The target is histone-like protein p6 from Bacillus phage PZA.

Target sequence: MAKMMQREITKTTVNVAKMVMVDGEVQVEQLPSETFVGNLSMEQAQWRMKRKYKGEPVQVVSVEPNTEVYELPVEKFLEVATVRVEKEDSEEQVAE

Starting minibinder sequence: SGFFKRILFFMMGNDLPKKYLVATLKQLERRIKNPEYREQIRKILERAKKAKDSELHGLQQEAIAVLQRVVADEQ

Folding the sequences together gives this model.
């Protein structure tokens, strides 16, 4: 069996509500949830959602972090990865 | 009770456009049972209906203060 590498990746599902007006009355509407890579706190999620929905009355209701373990063969990683190398004597920058 | 806390949470985190502020105040006036707090909200509502955009933040802060007391009195 090929050598495997593992990675734990935490993703945070952010549940957002928006204040909306329906027939002259204010209601709270749940927006589609959004998932971000990383372990986001409530404060971090609020900052992101306030920026995304600038000018709209939104609030983060909850954050739900979930951690999954991903596996892939090391060989597959090496197959798709690239190595960035500078010349030893010149410290030449890689052209972009 | 959940309604007042939810509205307070939204108001503390957002500057509401006039349309939303007026609608929110109308609902607060309708739902607040304490007559003194209800009257304070009614007075803010009447001012908000006539307010310029530059005046809305201050009116919202007044409403937040009243709503904080409403929530506190509910325990």
């Amino acid at each position: 069996m090929a050598k495997m590498m593992q990675r734990e990746i935490t993703k945070t599902t952010v549940n957002v509500a928006k204040m909306v007006m329906v027939d002259g009355e204010v209601q709270v509407e749940q927006l589609p949830s959004e998932t971000f890579v990383g372990n986001l706190s409530m404060e971090q999620a609020q900052w992101r959602m306030k920026r995304k929905y600038k000018g709209e009355p939104v609030q983060v209701v909850s954050v739900e972090p979930n951690t999954e373990v991903y596996e892939l063969p090391v060989e597959k990683f090496l197959e798709v990865a690239t190595v960035r190398v500078e010349k030893e004597d010149s410290e030449e920058q890689v052209a972009e | 009770s959940g309604f007042f806390k939810r509205i307070l949470f939204f108001m503390m985190g957002n500057d509401l456009p006039k349309k939303y502020l007026v609608a929110t105040l109308k609902q607060l006036e309708r739902r607040i049972k304490n007559p003194e707090y209800r009257e304070q909200i009614r007075k803010i509502l009447e001012r908000a209906k006539k307010a310029k955009d530059s005046e809305l933040h201050g009116l919202q802060q007044e409403a937040i203060a009243v709503l904080q007391r409403v929530v506190a009195d509910e325990q």

All structures and effects on binding described here were computed predictions, not measurements.

The first round tried F10Y in the binder's first helix, and predicted binding came out weaker than for the starting design, which remained the baseline. F10 had nestled among target A17, K18, M19, V28, P57, V58 and Q59. Tyrosine lost P57 and V58, and binder Q27 stopped packing against target V26. This largely nonpolar patch probably had trouble accommodating the added hydroxyl.

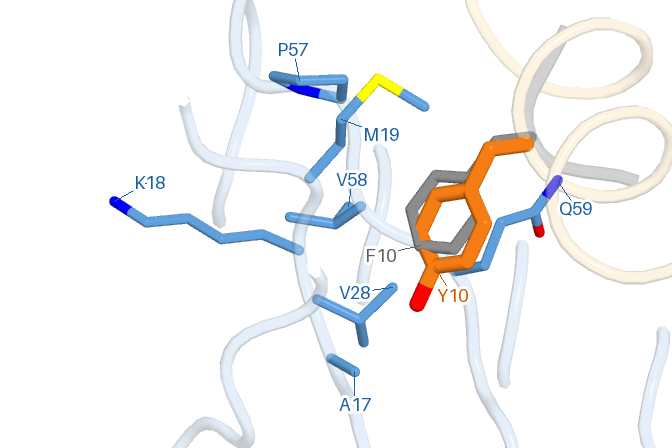
F10Y beside target A17, K18, M19, V28 and P57 to Q59, with the old side chain gray, the new one orange and target residues blue. In every panel, a dashed line is a polar contact in that particular model; only those that persist from model to model count as bonds in the text.

Next came N14Y, in the loop after that helix. Judged against the baseline, the variant's modelled hold on the target was neither firmer nor looser. N14 had hydrogen-bonded to target K50, Q59 and the V58 backbone, whereas tyrosine bonded to the E56 backbone and lay along E56, P57 and V58. Some first-helix contacts disappeared, but binder Q27 and R31 gained polar links to target E25. Gains and losses apparently cancelled, and N14 stayed.

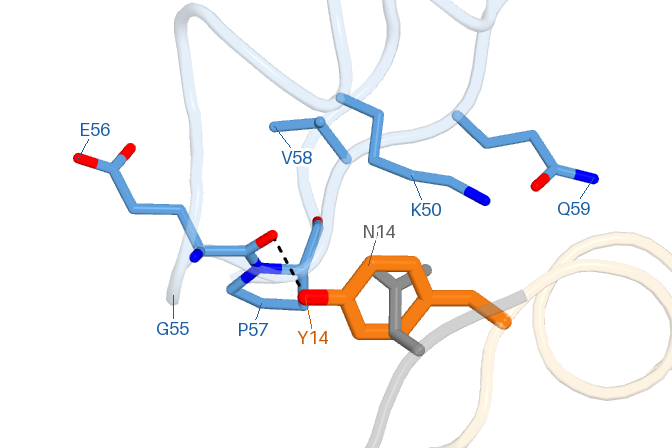
N14Y with target K50 and G55 to Q59.

The edit Q27Y, in the binder's second helix, seemed to leave predicted affinity where it was. Glutamine had rested against target E25 and V26 and hydrogen-bonded to the V26 backbone, while tyrosine only grazed E25. New packing of binder F3 against target V26, Q27 and V28 may have compensated. The edit was not kept.

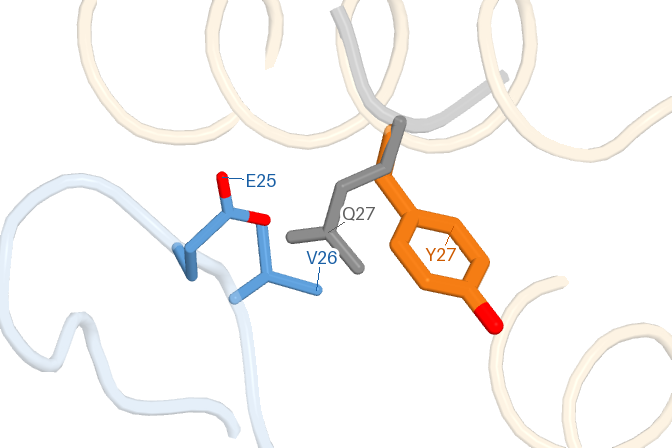
Binder Q27Y with target E25 and V26.

For the binder carrying the loop edit L16I, the computed association was on par with the baseline. Leucine had leaned on target M19, but isoleucine, which branches closer to the backbone, merely brushed M19 and P57. Binder N14 lost its contacts with target K50 and P57, perhaps offset by a new salt bridge from binder R31 to target E25. L16 was retained.

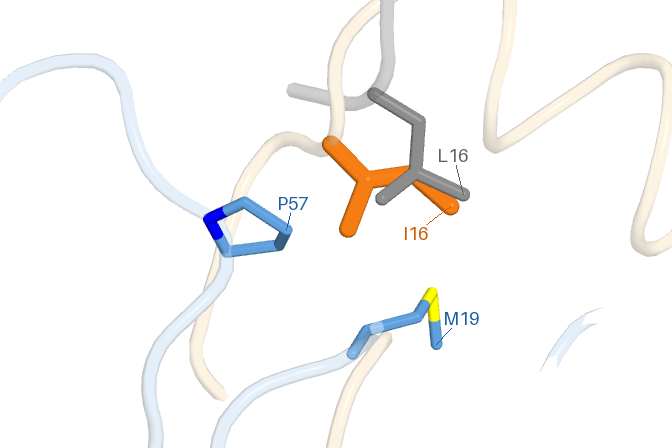
L16I with target M19 and P57.

Under the paired edits F9Y and Y20M, in the first and second helices respectively, predicted affinity held steady. Tyrosine at position 9 kept little of phenylalanine's contact with target Q59. Methionine at position 20 still covered target M19, V20 and M21 but let go of P57. A tie like this could have hidden opposing effects, and the pair was set aside.

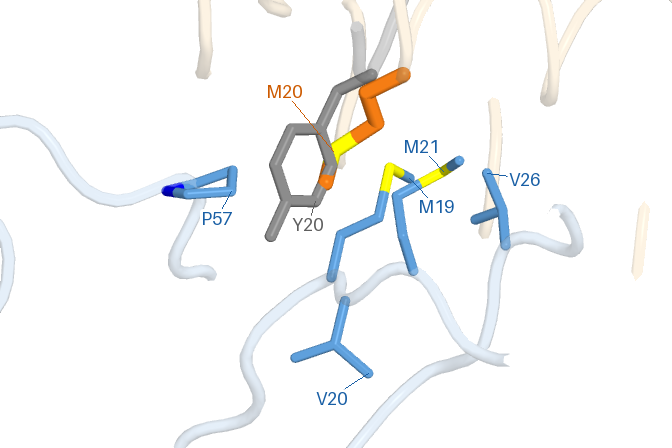
Y20M with target M19, V20, M21, V26 and P57.

With F10V and Y20I together, modelled binding came out weaker than for the baseline. Valine reached only target M19 and P57 within the broad patch that F10 had covered, and isoleucine kept target M19 and M21 but lost V20 and P57. The smaller side chains probably left the surface underfilled, though neither edit could be blamed alone. Both were dropped.

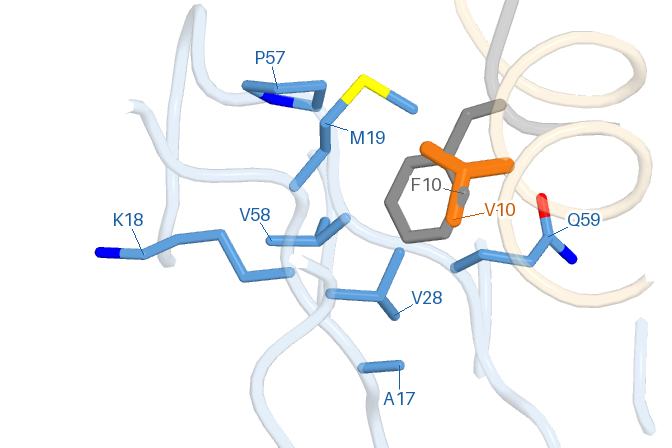
F10V with target A17, K18, M19, V28 and P57 to Q59.

The following round placed T24A in the second helix. Compared with the baseline, this variant's predicted grip was firmer, and it became the new baseline. Threonine had only skimmed target M19 and V26, and alanine just skimmed V26, so the contacts did not explain the gain. Alanine's greater preference for helices, or the removal of a hydroxyl near nonpolar side chains, might have helped.

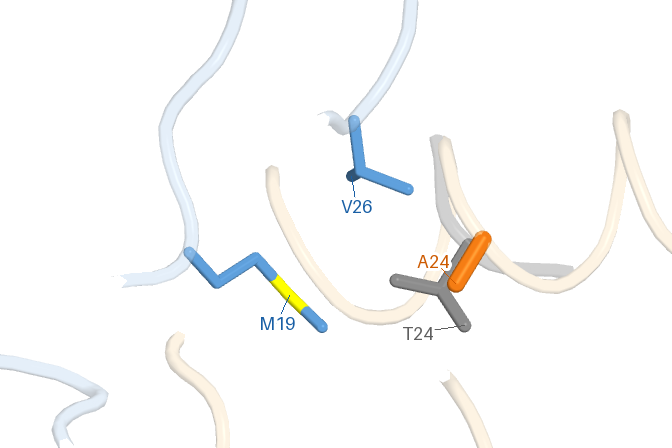
T24A with target M19 and V26.

On that background, Y20F appeared to leave computed affinity unchanged. Phenylalanine met target M19, V20, M21 and P57 just as tyrosine had, suggesting that the hydroxyl contributed little. The edit was not carried forward.

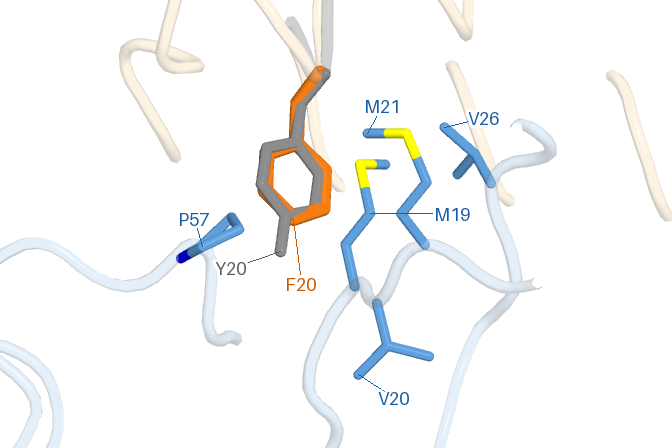
Y20F with target M19, V20, M21, V26 and P57.

When Y20M was added to the baseline by itself, the predicted association was favored, and the edit joined T24A. Methionine kept tyrosine's partners, target M19, V20, M21 and P57, while binder A24 settled against target V26. A hydrogen bond to target Q59 passed from binder N14 to F9, where it involved the backbone, but that had also happened with the neutral Y20F. A flexible nonpolar chain may have let the helix seat more closely. The earlier tie involving Y20M had included both F9Y and T24, either of which could have masked a benefit.

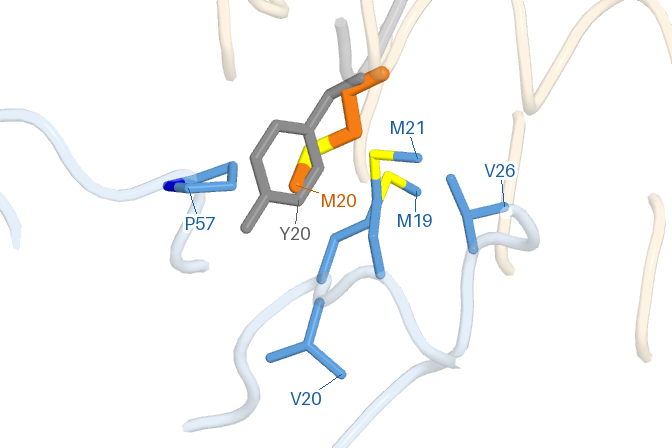
Y20M with target M19, V20, M21, V26 and P57.

Under the binder edit Q27R, expected affinity went down sharply, and glutamine stayed. Arginine preserved the packing and backbone hydrogen bond with target V26 but left E25, despite their opposite charges. The backbone hydrogen bond between binder F9 and target Q59 also vanished. Because tyrosine had given up more at position 27 without penalty, lost contacts alone were a poor explanation. Another positive charge near binder R30 and R31 may have been unfavorable.

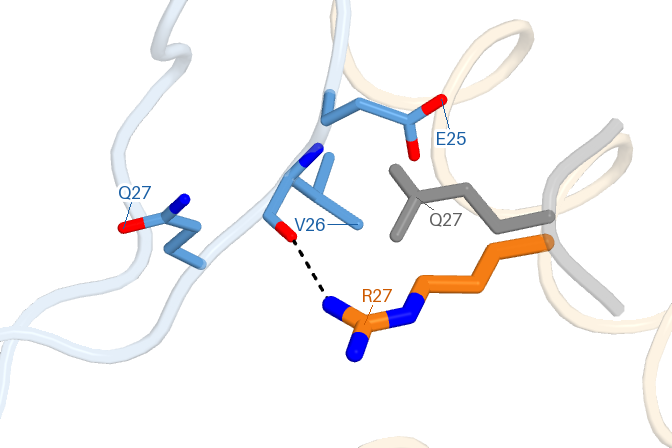
Binder Q27R with target E25, V26 and Q27.

With M20L, predicted binding came out weaker than for the baseline, so methionine was retained. Leucine held on to target M19, V20 and M21 but missed P57, and binder A24 no longer sat snugly against target V26. Since both side chains are hydrophobic, the difference probably lay in methionine's longer, unbranched shape.

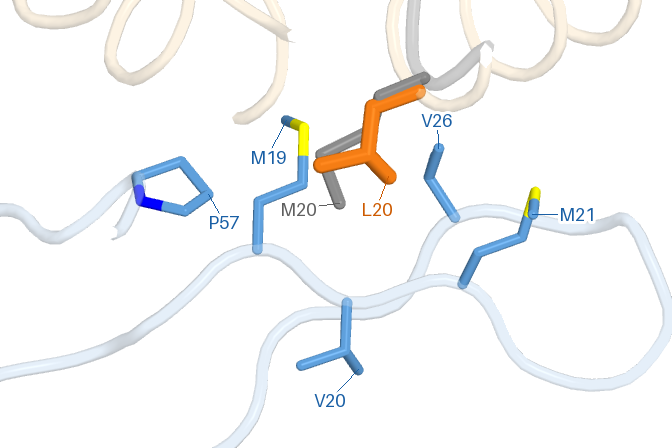
M20L with target M19, V20, M21, V26 and P57.

Another round combined N14M in the loop with A24R in the second helix. Judged against the baseline, the variant's modelled hold was far looser, and the pair was discarded. The binder could not be placed reliably on the target, so no new contacts could be read. Methionine would have forfeited N14's hydrogen bonds to target K50 and V58, and arginine may have been too bulky where A24 met target V26, but their effects could not be separated.

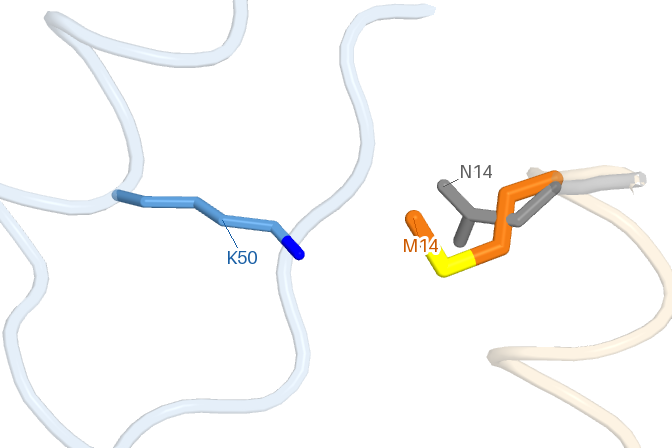
N14M with target K50, showing the old binder overlaid on the new pose.

The first-helix edit F9N seemed to leave predicted affinity slightly lower and was not adopted. F9 had lain against target Q59 and V61, with a backbone hydrogen bond to Q59. Asparagine scarcely reached Q59, and the backbone bond from binder G13 to target K50 was lost. The small penalty suggested a supporting role for this ring.

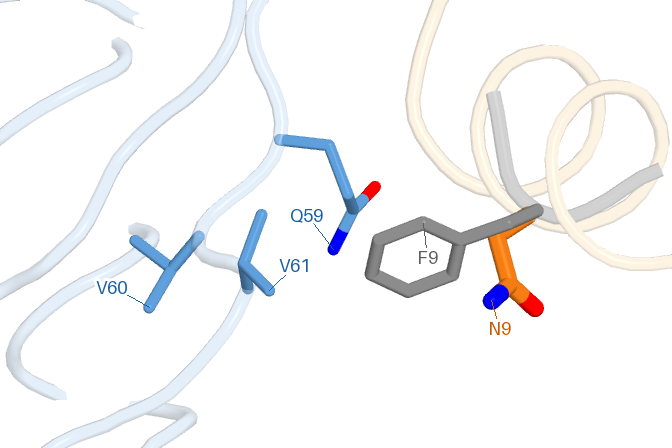
F9N with target Q59, V60 and V61.

For the binder carrying G13N in the first helix and A23S in the second, the computed association was strongly disfavored relative to the baseline. Position 13 traded its backbone hydrogen bond to target K50 for packing against Q59. Position 23 traded packing against target M21 for a hydrogen bond to the G24 backbone. Binder N14 also lost target K50, and binder F10 lost target P57. New hydrogen bonds formed to target Q30, Q46 and Q59, but apparently could not make up for the disruption. Neither edit was tested alone, and neither was kept.

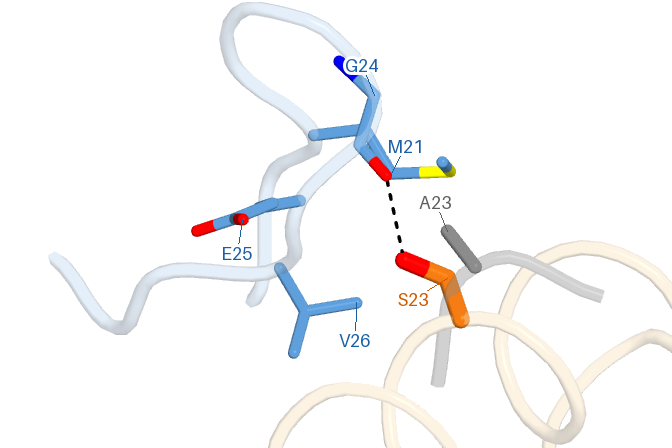
A23S with target M21, G24, E25 and V26.

With N14F, modelled binding came out weaker than for the baseline, and asparagine remained. The ring lay along target G55, E56 and P57, giving up the hydrogen bonds to K50 and the V58 backbone. Tyrosine had made a replacement hydrogen bond and broken even, albeit on an earlier baseline, so this loop position seemed to benefit from a polar group.

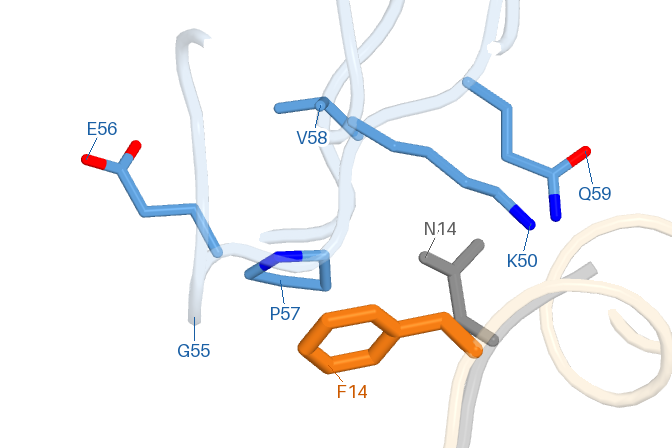
N14F with target K50 and G55 to Q59.

A further round paired M12E in the first helix with P35E in the third. Against the baseline, the variant's predicted hold was slightly firmer, and both edits were kept. Neither position touched the target consistently before or after, so contacts offered no explanation. Replacing a helical proline or adding negative charge to a positively charged binder might have helped indirectly, but neither edit could be given the credit.

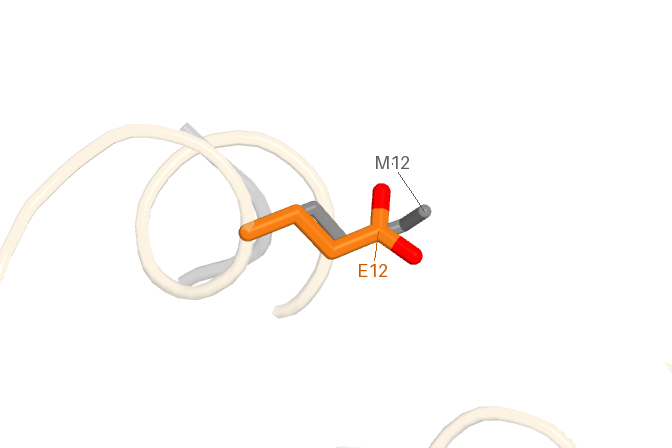
M12E, with no target residue near enough to be drawn.

The best design overall carried M12E, Y20M, T24A and P35E. It was predicted to bind far better than the start, with moderate confidence in its modelled interface.

Final sequence: SGFFKRILFFMEGNDLPKKMLVAALKQLERRIKNEEYREQIRKILERAKKAKDSELHGLQQEAIAVLQRVVADEQ

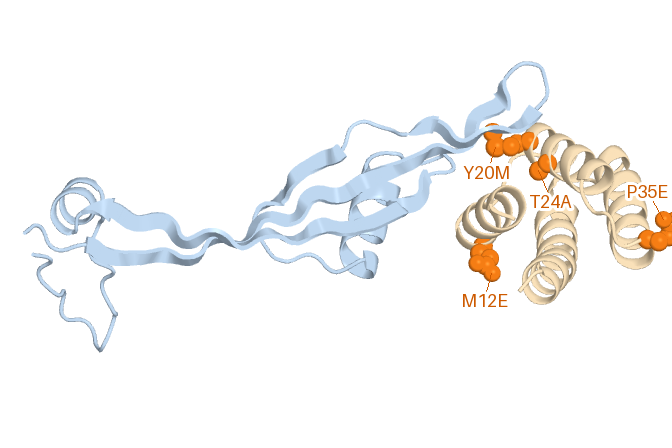
The whole final complex, with the target pale blue, the binder pale orange and side chains that differ from the start as orange spheres.

Against this target, the predictions favored a binder that covered the nonpolar surface around target M19, M21, V26, V28 and P57. Binder F10 and the flexible M20 carried that packing, supported by R6, F9 and L16, with small alanines at positions 23 and 24 facing target M21 and V26. Polar contacts completed the favored interface: binder G13 and N14 with target K50, N14 with the target V58 backbone, binder Q27 with the target V26 backbone, and binder R30 with target E25.

The predictions argued against tyrosine at binder position 10, leucine at 20, phenylalanine at 14, especially arginine at 27, and mildly asparagine at 9. On the less direct evidence of paired edits, they also discouraged shrinking positions 10 and 20 together, or putting larger polar side chains at 13, 23 and 24.